Tuning a nanobody against a HicB-like antitoxin

The target is a HicB-like antitoxin domain-containing protein from Actinomycetota, and the binder is a 125-residue nanobody. All structures and outcomes here are computed rather than measured, so real binding may differ.

Target sequence: MSTYVVLIERTADGGYGAWAPDLPGCVALGDTYDESVAEMREAMALHIEDLREDSQPIPKPSTIGTTTVDAA

Starting design: DVQLVESGGGLVQPGGSLRLSCAASGFISSIYSLGWFRQAPGKEREFIGAIRVRSGRTYYAVSEKGRFTISRDNSKNTLYLQMNSLRPEDTAVYYCAALTRQESRIYRAENYDYWGQGTLVTVSS

Computed backbone of the complex, before any changes:
């Protein structure tokens, strides 16, 4: 069982986009923050299944958290 | 290099349908994601949807909510955008774009390396 960091951002159309640094190309979109997270959970499961079916390595999570730092 | 040519744009009445095509040529084996974007006058380029080439999985902007469908033909050299229930606010130049490197945020226009010249869709009564 692997845990991946998911990042949420606003999209140009005013919705929410979810993505994961350790799962390139796996994204989900939602009308709300919570919807984007729920959609991302399903998208990640399907993405990993697609990798298995295509005999591709499943990336191991290397991102373990987020933090903020003021830019000078 | 990848070359993209869109076609199928035109004038259509509200409620109508159009099917756009995007012919891809060149180093098409390098394509990671193919996307559809549009730009209305005075607005920024807007994501419509994309397909991950390897998996065939499609992703759509929320605002499209089942009206638009992305598909590829069996040759995988042509990308389609089926647009249904068209509205005047869908009036825009529609672009096909190719992303040729591994990238997480395939919904961002700035991540796409190659672009077609666009095809105009006008929805008006």
């Amino acid at each position: 069982m692997s845990t991946y960091v998911v990042l949420i951002e606003r999209t140009a159309d005013g919705g929410y986009g979810a993505w994961a640094p350790d799962l390139p190309g796996c994204v989900a979109l939602g009308d709300t923050y919570d919807e984007s997270v729920a959609e991302m959970r399903e998208a990640m499961a399907l993405h990993i299944e697609d990798l298995r079916e295509d005999s591709q390595p499943i990336p191991k999570p290397s991102t373990i958290g987020t933090t903020t730092v003021d830019a000078a | 290099d990848v070359q993209l040519v869109e076609s199928g744009g035109g004038l259509v009445q509200p409620g109508g349908s159009l099917r756009l095509s995007c012919a891809a040529s060149g180093f098409i084996s390098s394509i990671y994601s193919l996307g559809w974007f549009r730009q209305a006058p005075g607005k920024e380029r807007e994501f419509i949807g994309a397909i991950r080439v390897r998996s065939g999985r499609t992703y759509y902007a929320v605002s499209e909510k089942g009206r638009f469908t992305i598909s590829r033909d069996n040759s995988k050299n042509t990308l389609y955008l089926q647009m249904n229930s068209l509205r005047p606010e869908d009036t825009a130049v529609y672009y096909c774009a190719a992303l040729t490197r591994q990238e997480s945020r395939i919904y961002r226009a700035e991540n796409y390396d190659y672009w077609g010249q666009g095809t105009l869709v006008t929805v008006s009564s």

Numbering runs sequentially along each chain, with no antibody scheme, and residues belong to the binder unless marked as the target's.

In the starting design, CDR3 lies across the target's strands and an adjoining loop. Y107 rests against target E9, T11, G17, V27 and L29 and hydrogen bonds to that glutamate, which also forms salt bridges with R105 and R108. S104 and R105 lean on target W19, while Q102, E103 and I106 follow the target loop from P24 to V27. In CDR2, R52 meets target G25, R54 hydrogen bonds to target Q56, Y59 touches target V27, and R57 reaches a target helix at L46 and D50. Framework residues F47 and V62 sit against target L29.

1. The predicted effect of R57F with R108I is that binding gets weaker. The swaps replace both arginines with hydrophobic side chains that cannot form their salt bridges to target D50 and E9. No reliable pose emerges, so lost charge pairing is only a plausible explanation, and the starting design stays.

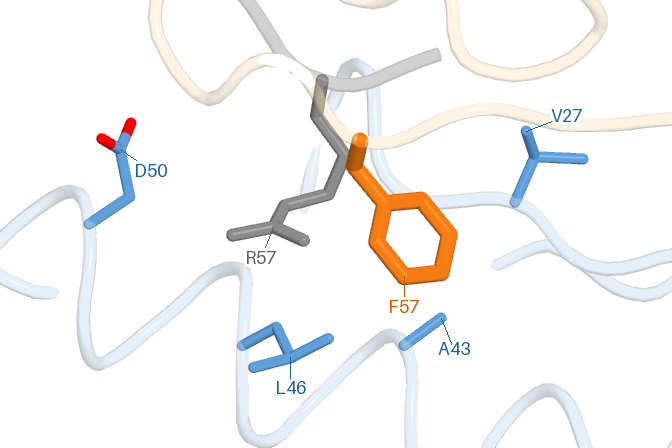
R57F near target L46 and D50, with the old side chain in gray, the new one in orange and target residues in blue. Each close-up shows one of several predicted models, with close polar atoms joined by dashes; the text goes by what most predictions agree on, which may be fewer bonds.

2. The Y107W variant is predicted to engage the target far more strongly than the starting design. Tryptophan keeps the tyrosine's contacts, including a hydrogen bond to target E9, and also reaches target W19. Elsewhere, V62 and S63 gain hydrogen bonds to target D13, while F47 leaves target L29 and R105 loses its salt bridge. In this setting, the larger ring probably covers the strand surface better. This becomes the best design so far.

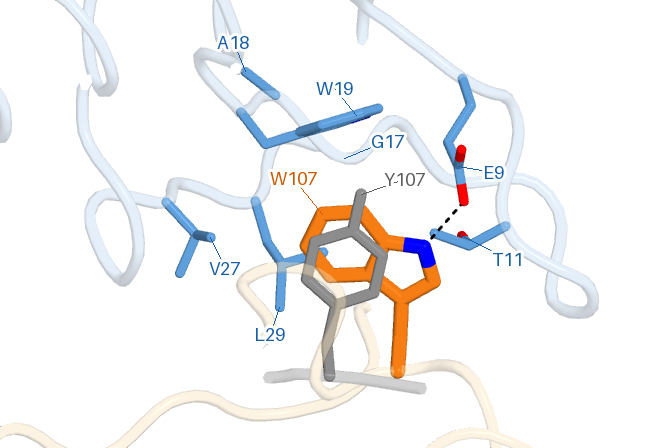
Y107W among target E9, T11, G17, W19, V27 and L29.

3. The computed verdict on R52L with A109P is reduced binding. R52 rests on target G25, whereas leucine only grazes target G25 and V27. Position 109 has no lasting contact either way, so any effect of proline is presumably on the shape of CDR3.

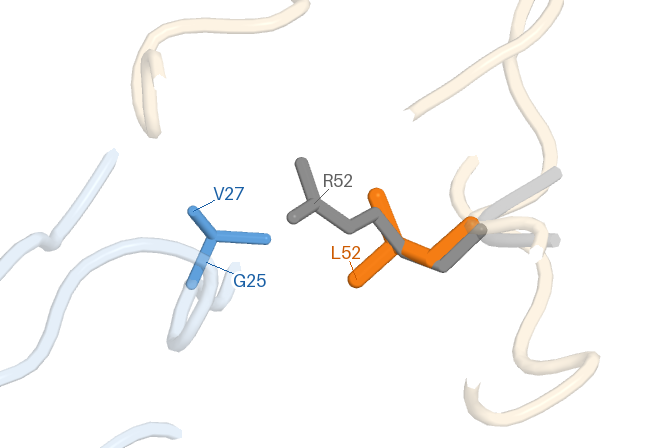
R52L beside target G25 and V27.

4. With R54H and W107P, the modelled grip is much looser, and the binder's placement is uncertain. R54 only brushes target D54 and Q56 beforehand, which makes position 107 the likelier cause. Proline offers neither a broad ring face nor a hydrogen bond donor for target E9, and it constrains the backbone.

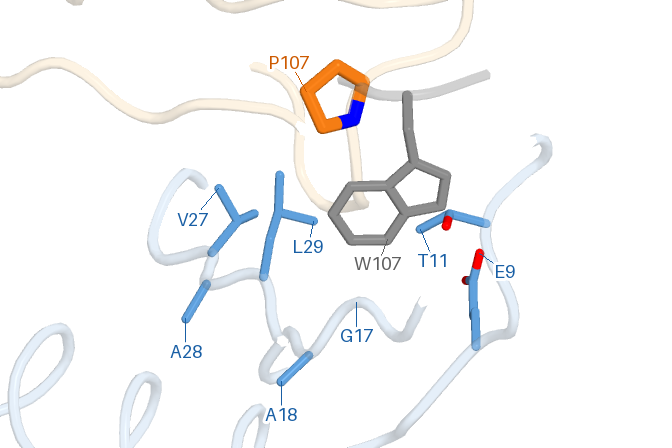
W107P with target E9, T11, V27 and L29.

5. The R52L and R108Y change is expected to be roughly neutral for binding. Leucine settles against target V27 instead of G25. Tyrosine trades the salt bridge with target E9 for a hydrogen bond and packing, suggesting that position 108 can do without a charge. The Y107W design remains the best so far.

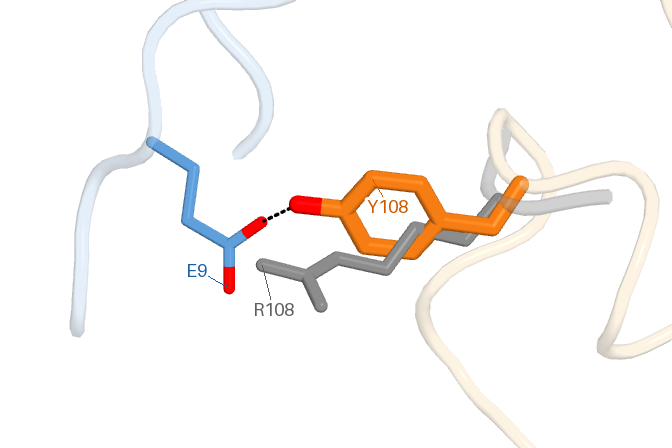
R108Y next to target E9.

6. Were the binder to take on Y59F and W107M, the predicted result would be a loss of binding. Phenylalanine keeps the contact with target V27. Methionine still touches target E9 and L29, but gives up the hydrogen bond and the contacts with target T11, G17, W19 and V27. That smaller footprint is the probable cause, though the swaps are not separated.

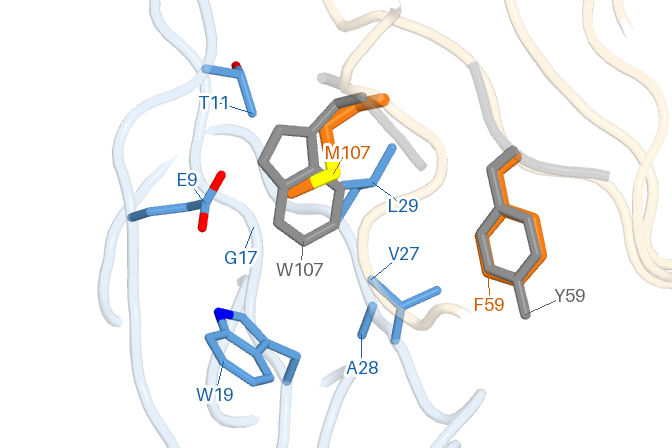
W107M and Y59F around target E9, W19, V27 and L29.

7. The expected effect of R52K, R54K and Q102E is that binding weakens. K52 gains a hydrogen bond to the backbone of target G25, K54 has no stable partner, and E102 lies on target P24 as the glutamine does. S63 also loses its packing against target D13. These modest shifts do not clearly explain the result.

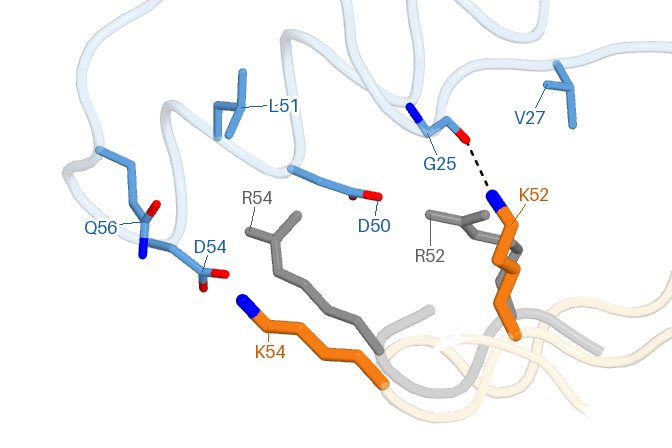
R52K and R54K with target G25, V27, D54 and Q56.

8. The variant carrying R52L, L99A and W107Y is modelled as engaging far less strongly than the best design so far. L52 still meets target G25, and position 99 makes no regular contact. Tyrosine loses target W19, and the framework's backbone hydrogen bonds to target D13 disappear as E46 comes close to that like-charged residue. Much of this reverses variant 2, although alanine at 99 might also support CDR3 less well.

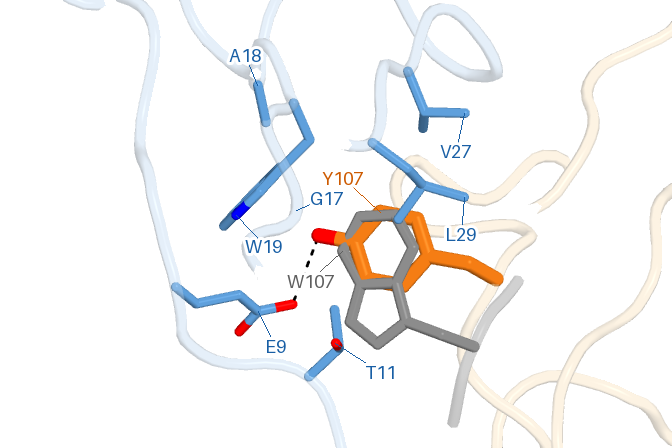
W107Y among target E9, W19, V27 and L29.

9. For R52L, S104T and R108E, the predicted verdict is sharply reduced binding, with no dependable pose. In the best design so far, S104 fits against target W19 and hydrogen bonds to the backbone of target G25, where threonine's extra methyl may crowd it. Glutamate at 108 would also turn attraction to target E9 into repulsion.

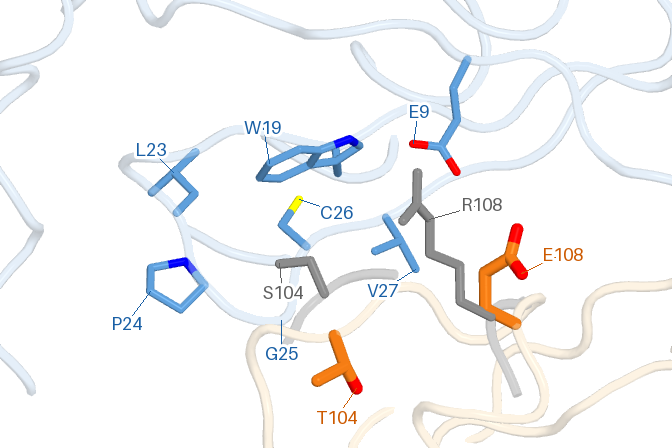
S104T and R108E near target E9, W19 and G25.

10. With R57Y, S104G and R105E, the expected grip is far looser, and the complex cannot be placed with confidence. The swaps replace the side chains lying on target L46 and W19. Glycine probably makes CDR3 more flexible, while removing two arginines and adding an acid seems a poor match for this acidic surface.

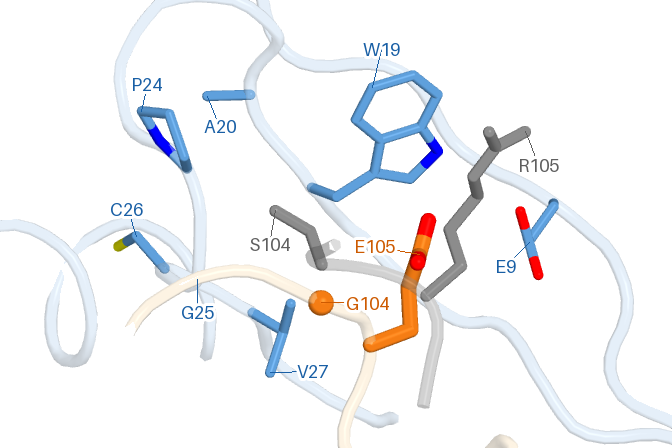
S104G and R105E beside target E9, W19 and G25.

11. The S104I and R108Y change is predicted to hurt binding. Y108 again hydrogen bonds to target E9 and lies against it, but isoleucine loses the serine's contacts with target W19 and G25. Since variant 5 accommodates Y108, suspicion falls on a bulky, nonpolar residue at 104.

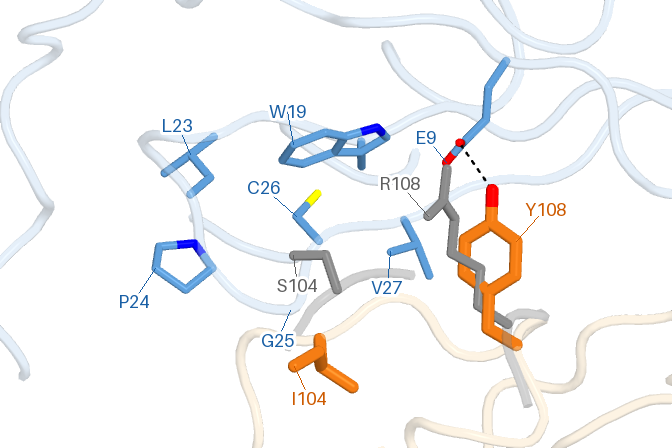
S104I and R108Y with target E9, W19, G25 and C26.

12. Were the binder to adopt R54Y, R57F and W107R, the computed result would be a large loss of binding. No convincing pose is found. Arginine could in principle pair with target E9, but it is probably a poor substitute for an aromatic ring across target G17 and L29. Replacing R57, which lies on target L46, may add to the cost.

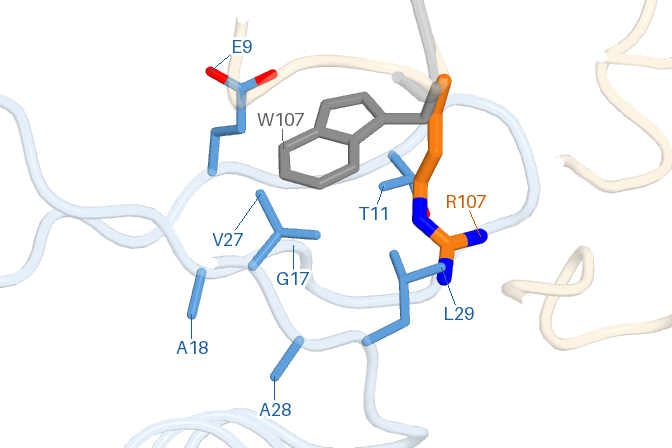
W107R, laid onto the earlier design's pose, with target E9, T11, G17 and L29.

13. The modelled effect of S55F, R57P and R105G is that binding gets much weaker. Beforehand, S55 skims target D50, R57 rests on target L46 and R105 on target W19. The new arrangement is too uncertain to read, but proline could distort CDR2, and glycine leaves no side chain to cover the target's tryptophan.

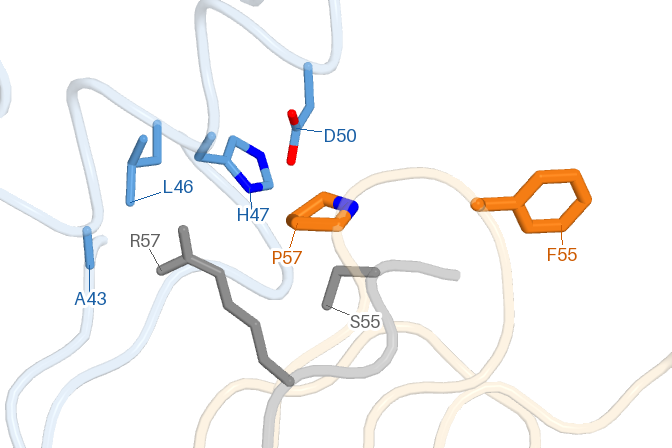
R57P and S55F, laid onto the earlier design's pose, near target A43, L46, H47 and D50.

14. The R54K, Q102M and R105Y variant is predicted to engage the target far less strongly. Yet K54 gains a salt bridge to target D54, M102 keeps target P24, and Y105 touches target E9 as well as W19. The contacts do not account for such a drop, though losing a positive charge near target E9 is one possibility.

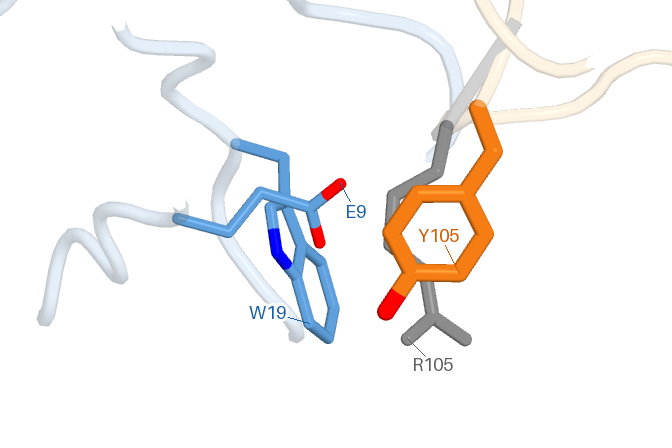
R105Y beside target E9 and W19.

15. The computed verdict on R52K with L99I is improved binding. Lysine turns simple contact with target G25 into a hydrogen bond to its backbone, while I99, like the leucine, has no steady target partner. Nearby, S104 adds packing on target G25 and a hydrogen bond to the backbone of target C26, and R105 regains its salt bridge to target E9. CDR3 appears better seated, but neither swap can take sole credit. Both join W107 in the best design so far.

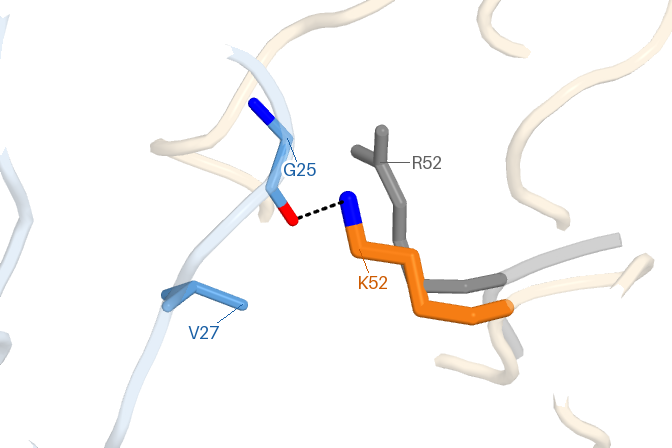
R52K next to target G25 and V27.

16. With R54S, R57G and S104V, the predicted grip is much looser, and no trustworthy pose remains. In the best design so far, R54 and R57 form salt bridges with target D54 and D50, which serine and glycine cannot do. Valine also puts a branched, nonpolar group where S104 fits closely against target G25 and C26. Any of these could contribute.

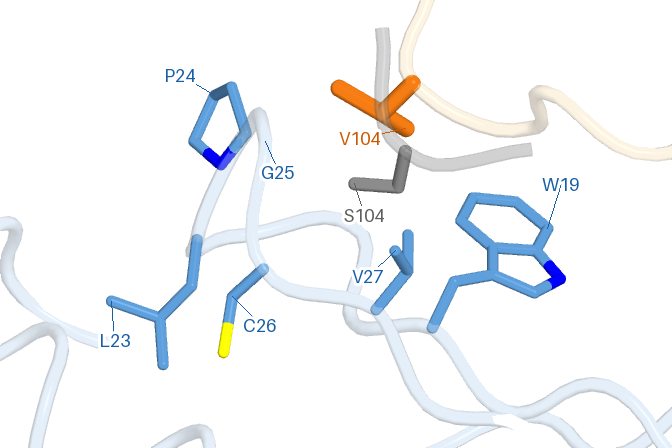
S104V with target W19, G25 and C26.

17. The R54Y and R108N change is expected to hurt binding badly. The salt bridges to target D54 and E9 both become hydrogen bonds, and K52 loses its bond to target G25. Unlike tyrosine at 108, the short asparagine adds no packing against target E9, so it may have little to offset the lost charge.

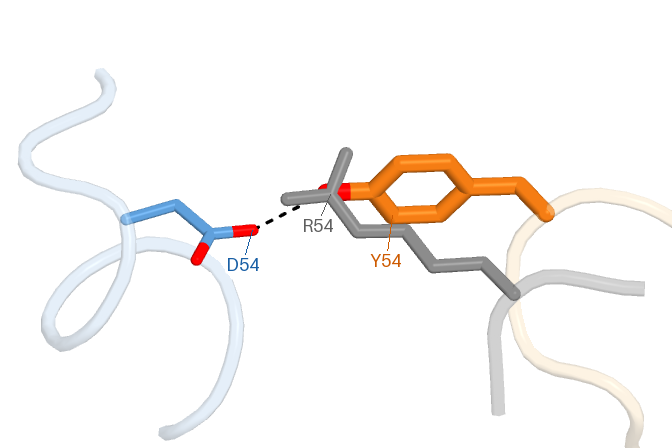
R54Y beside target D54.

18. Were the binder to take on S33T, W107Y and R108Y, the predicted result would be an improvement in binding. Position 33 has no consistent contact before or after. Y107 keeps the hydrogen bond to target E9 but gives up target W19 and V27, while Y108 replaces a salt bridge to target E9 with a hydrogen bond and packing. Perhaps the neighbouring tyrosines suit that glutamate once K52 and I99 are present, but the contacts alone do not explain the gain. All three swaps are carried forward.

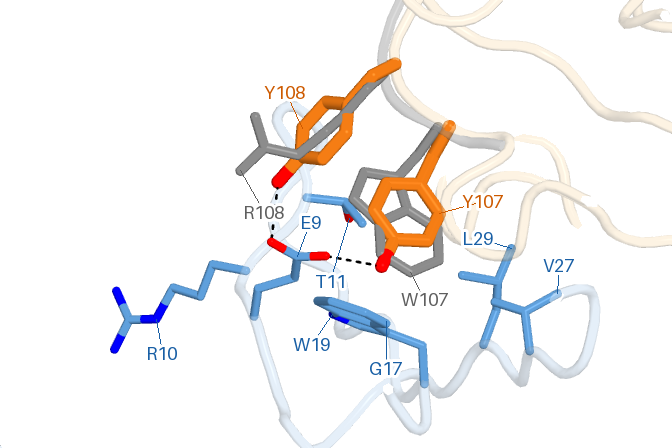
W107Y and R108Y among target E9, T11, G17, W19 and L29.

19. The predicted effect of S104Y, R105K and Y108F is that binding gets far weaker, with no well-defined pose. Tyrosine is probably too large for the serine's place against target W19, G25 and C26. Lysine keeps the charge at 105 but lacks arginine's flat end group, and phenylalanine has no hydroxyl to offer target E9.

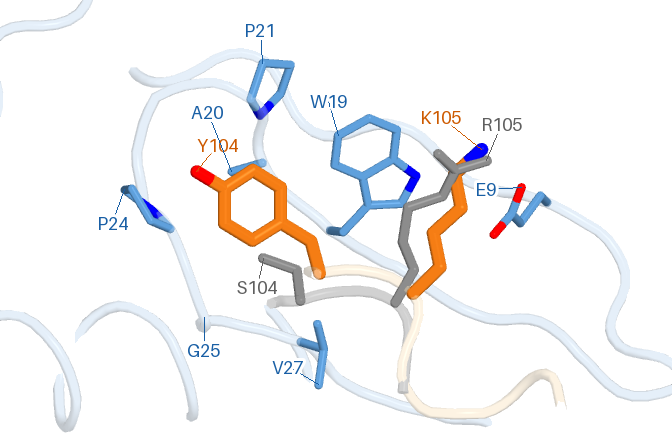
S104Y and R105K near target E9, W19, P24 and G25.

The best design overall is variant 18, which is predicted to bind far better than the start and has a confidently modelled interface. It carries S33T, R52K, L99I and R108Y, with position 107 back at its original tyrosine.

Final design: DVQLVESGGGLVQPGGSLRLSCAASGFISSIYTLGWFRQAPGKEREFIGAIKVRSGRTYYAVSEKGRFTISRDNSKNTLYLQMNSLRPEDTAVYYCAAITRQESRIYYAENYDYWGQGTLVTVSS

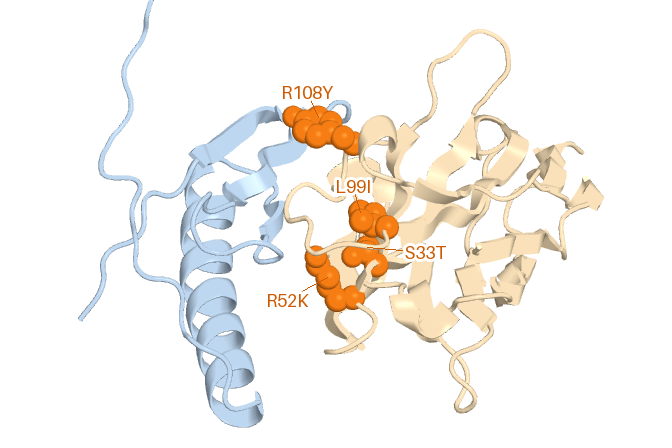
The whole final complex, with the target in pale blue, the binder in pale orange and side chains that differ from the start as orange spheres.

For this target, the predictions favor a CDR3 organized around target E9. Position 107 suits an aromatic side chain that can donate a hydrogen bond while covering target T11, G17 and L29, with tryptophan or tyrosine depending on the surrounding sequence. Position 108 suits arginine or tyrosine, and 105 suits arginine, which can serve both target E9 and W19. Along the target loop at G25 and C26, the favored arrangement is a small serine at 104 and lysine at 52, the latter introduced together with isoleucine at 99.

Around that core, the predictions favor keeping arginines at 54 and 57 facing the target's acidic helix. The framework takes part too, with V62 and S63 at target D13 and K65 pairing with target D31 and E35. The predictions argue against a nonaromatic residue at 107, bulk or glycine at 104, acids near target E9, and stripping positive charge from CDR2. Most of those warnings come from combined swaps, so they are firmer as patterns than as verdicts on single residues.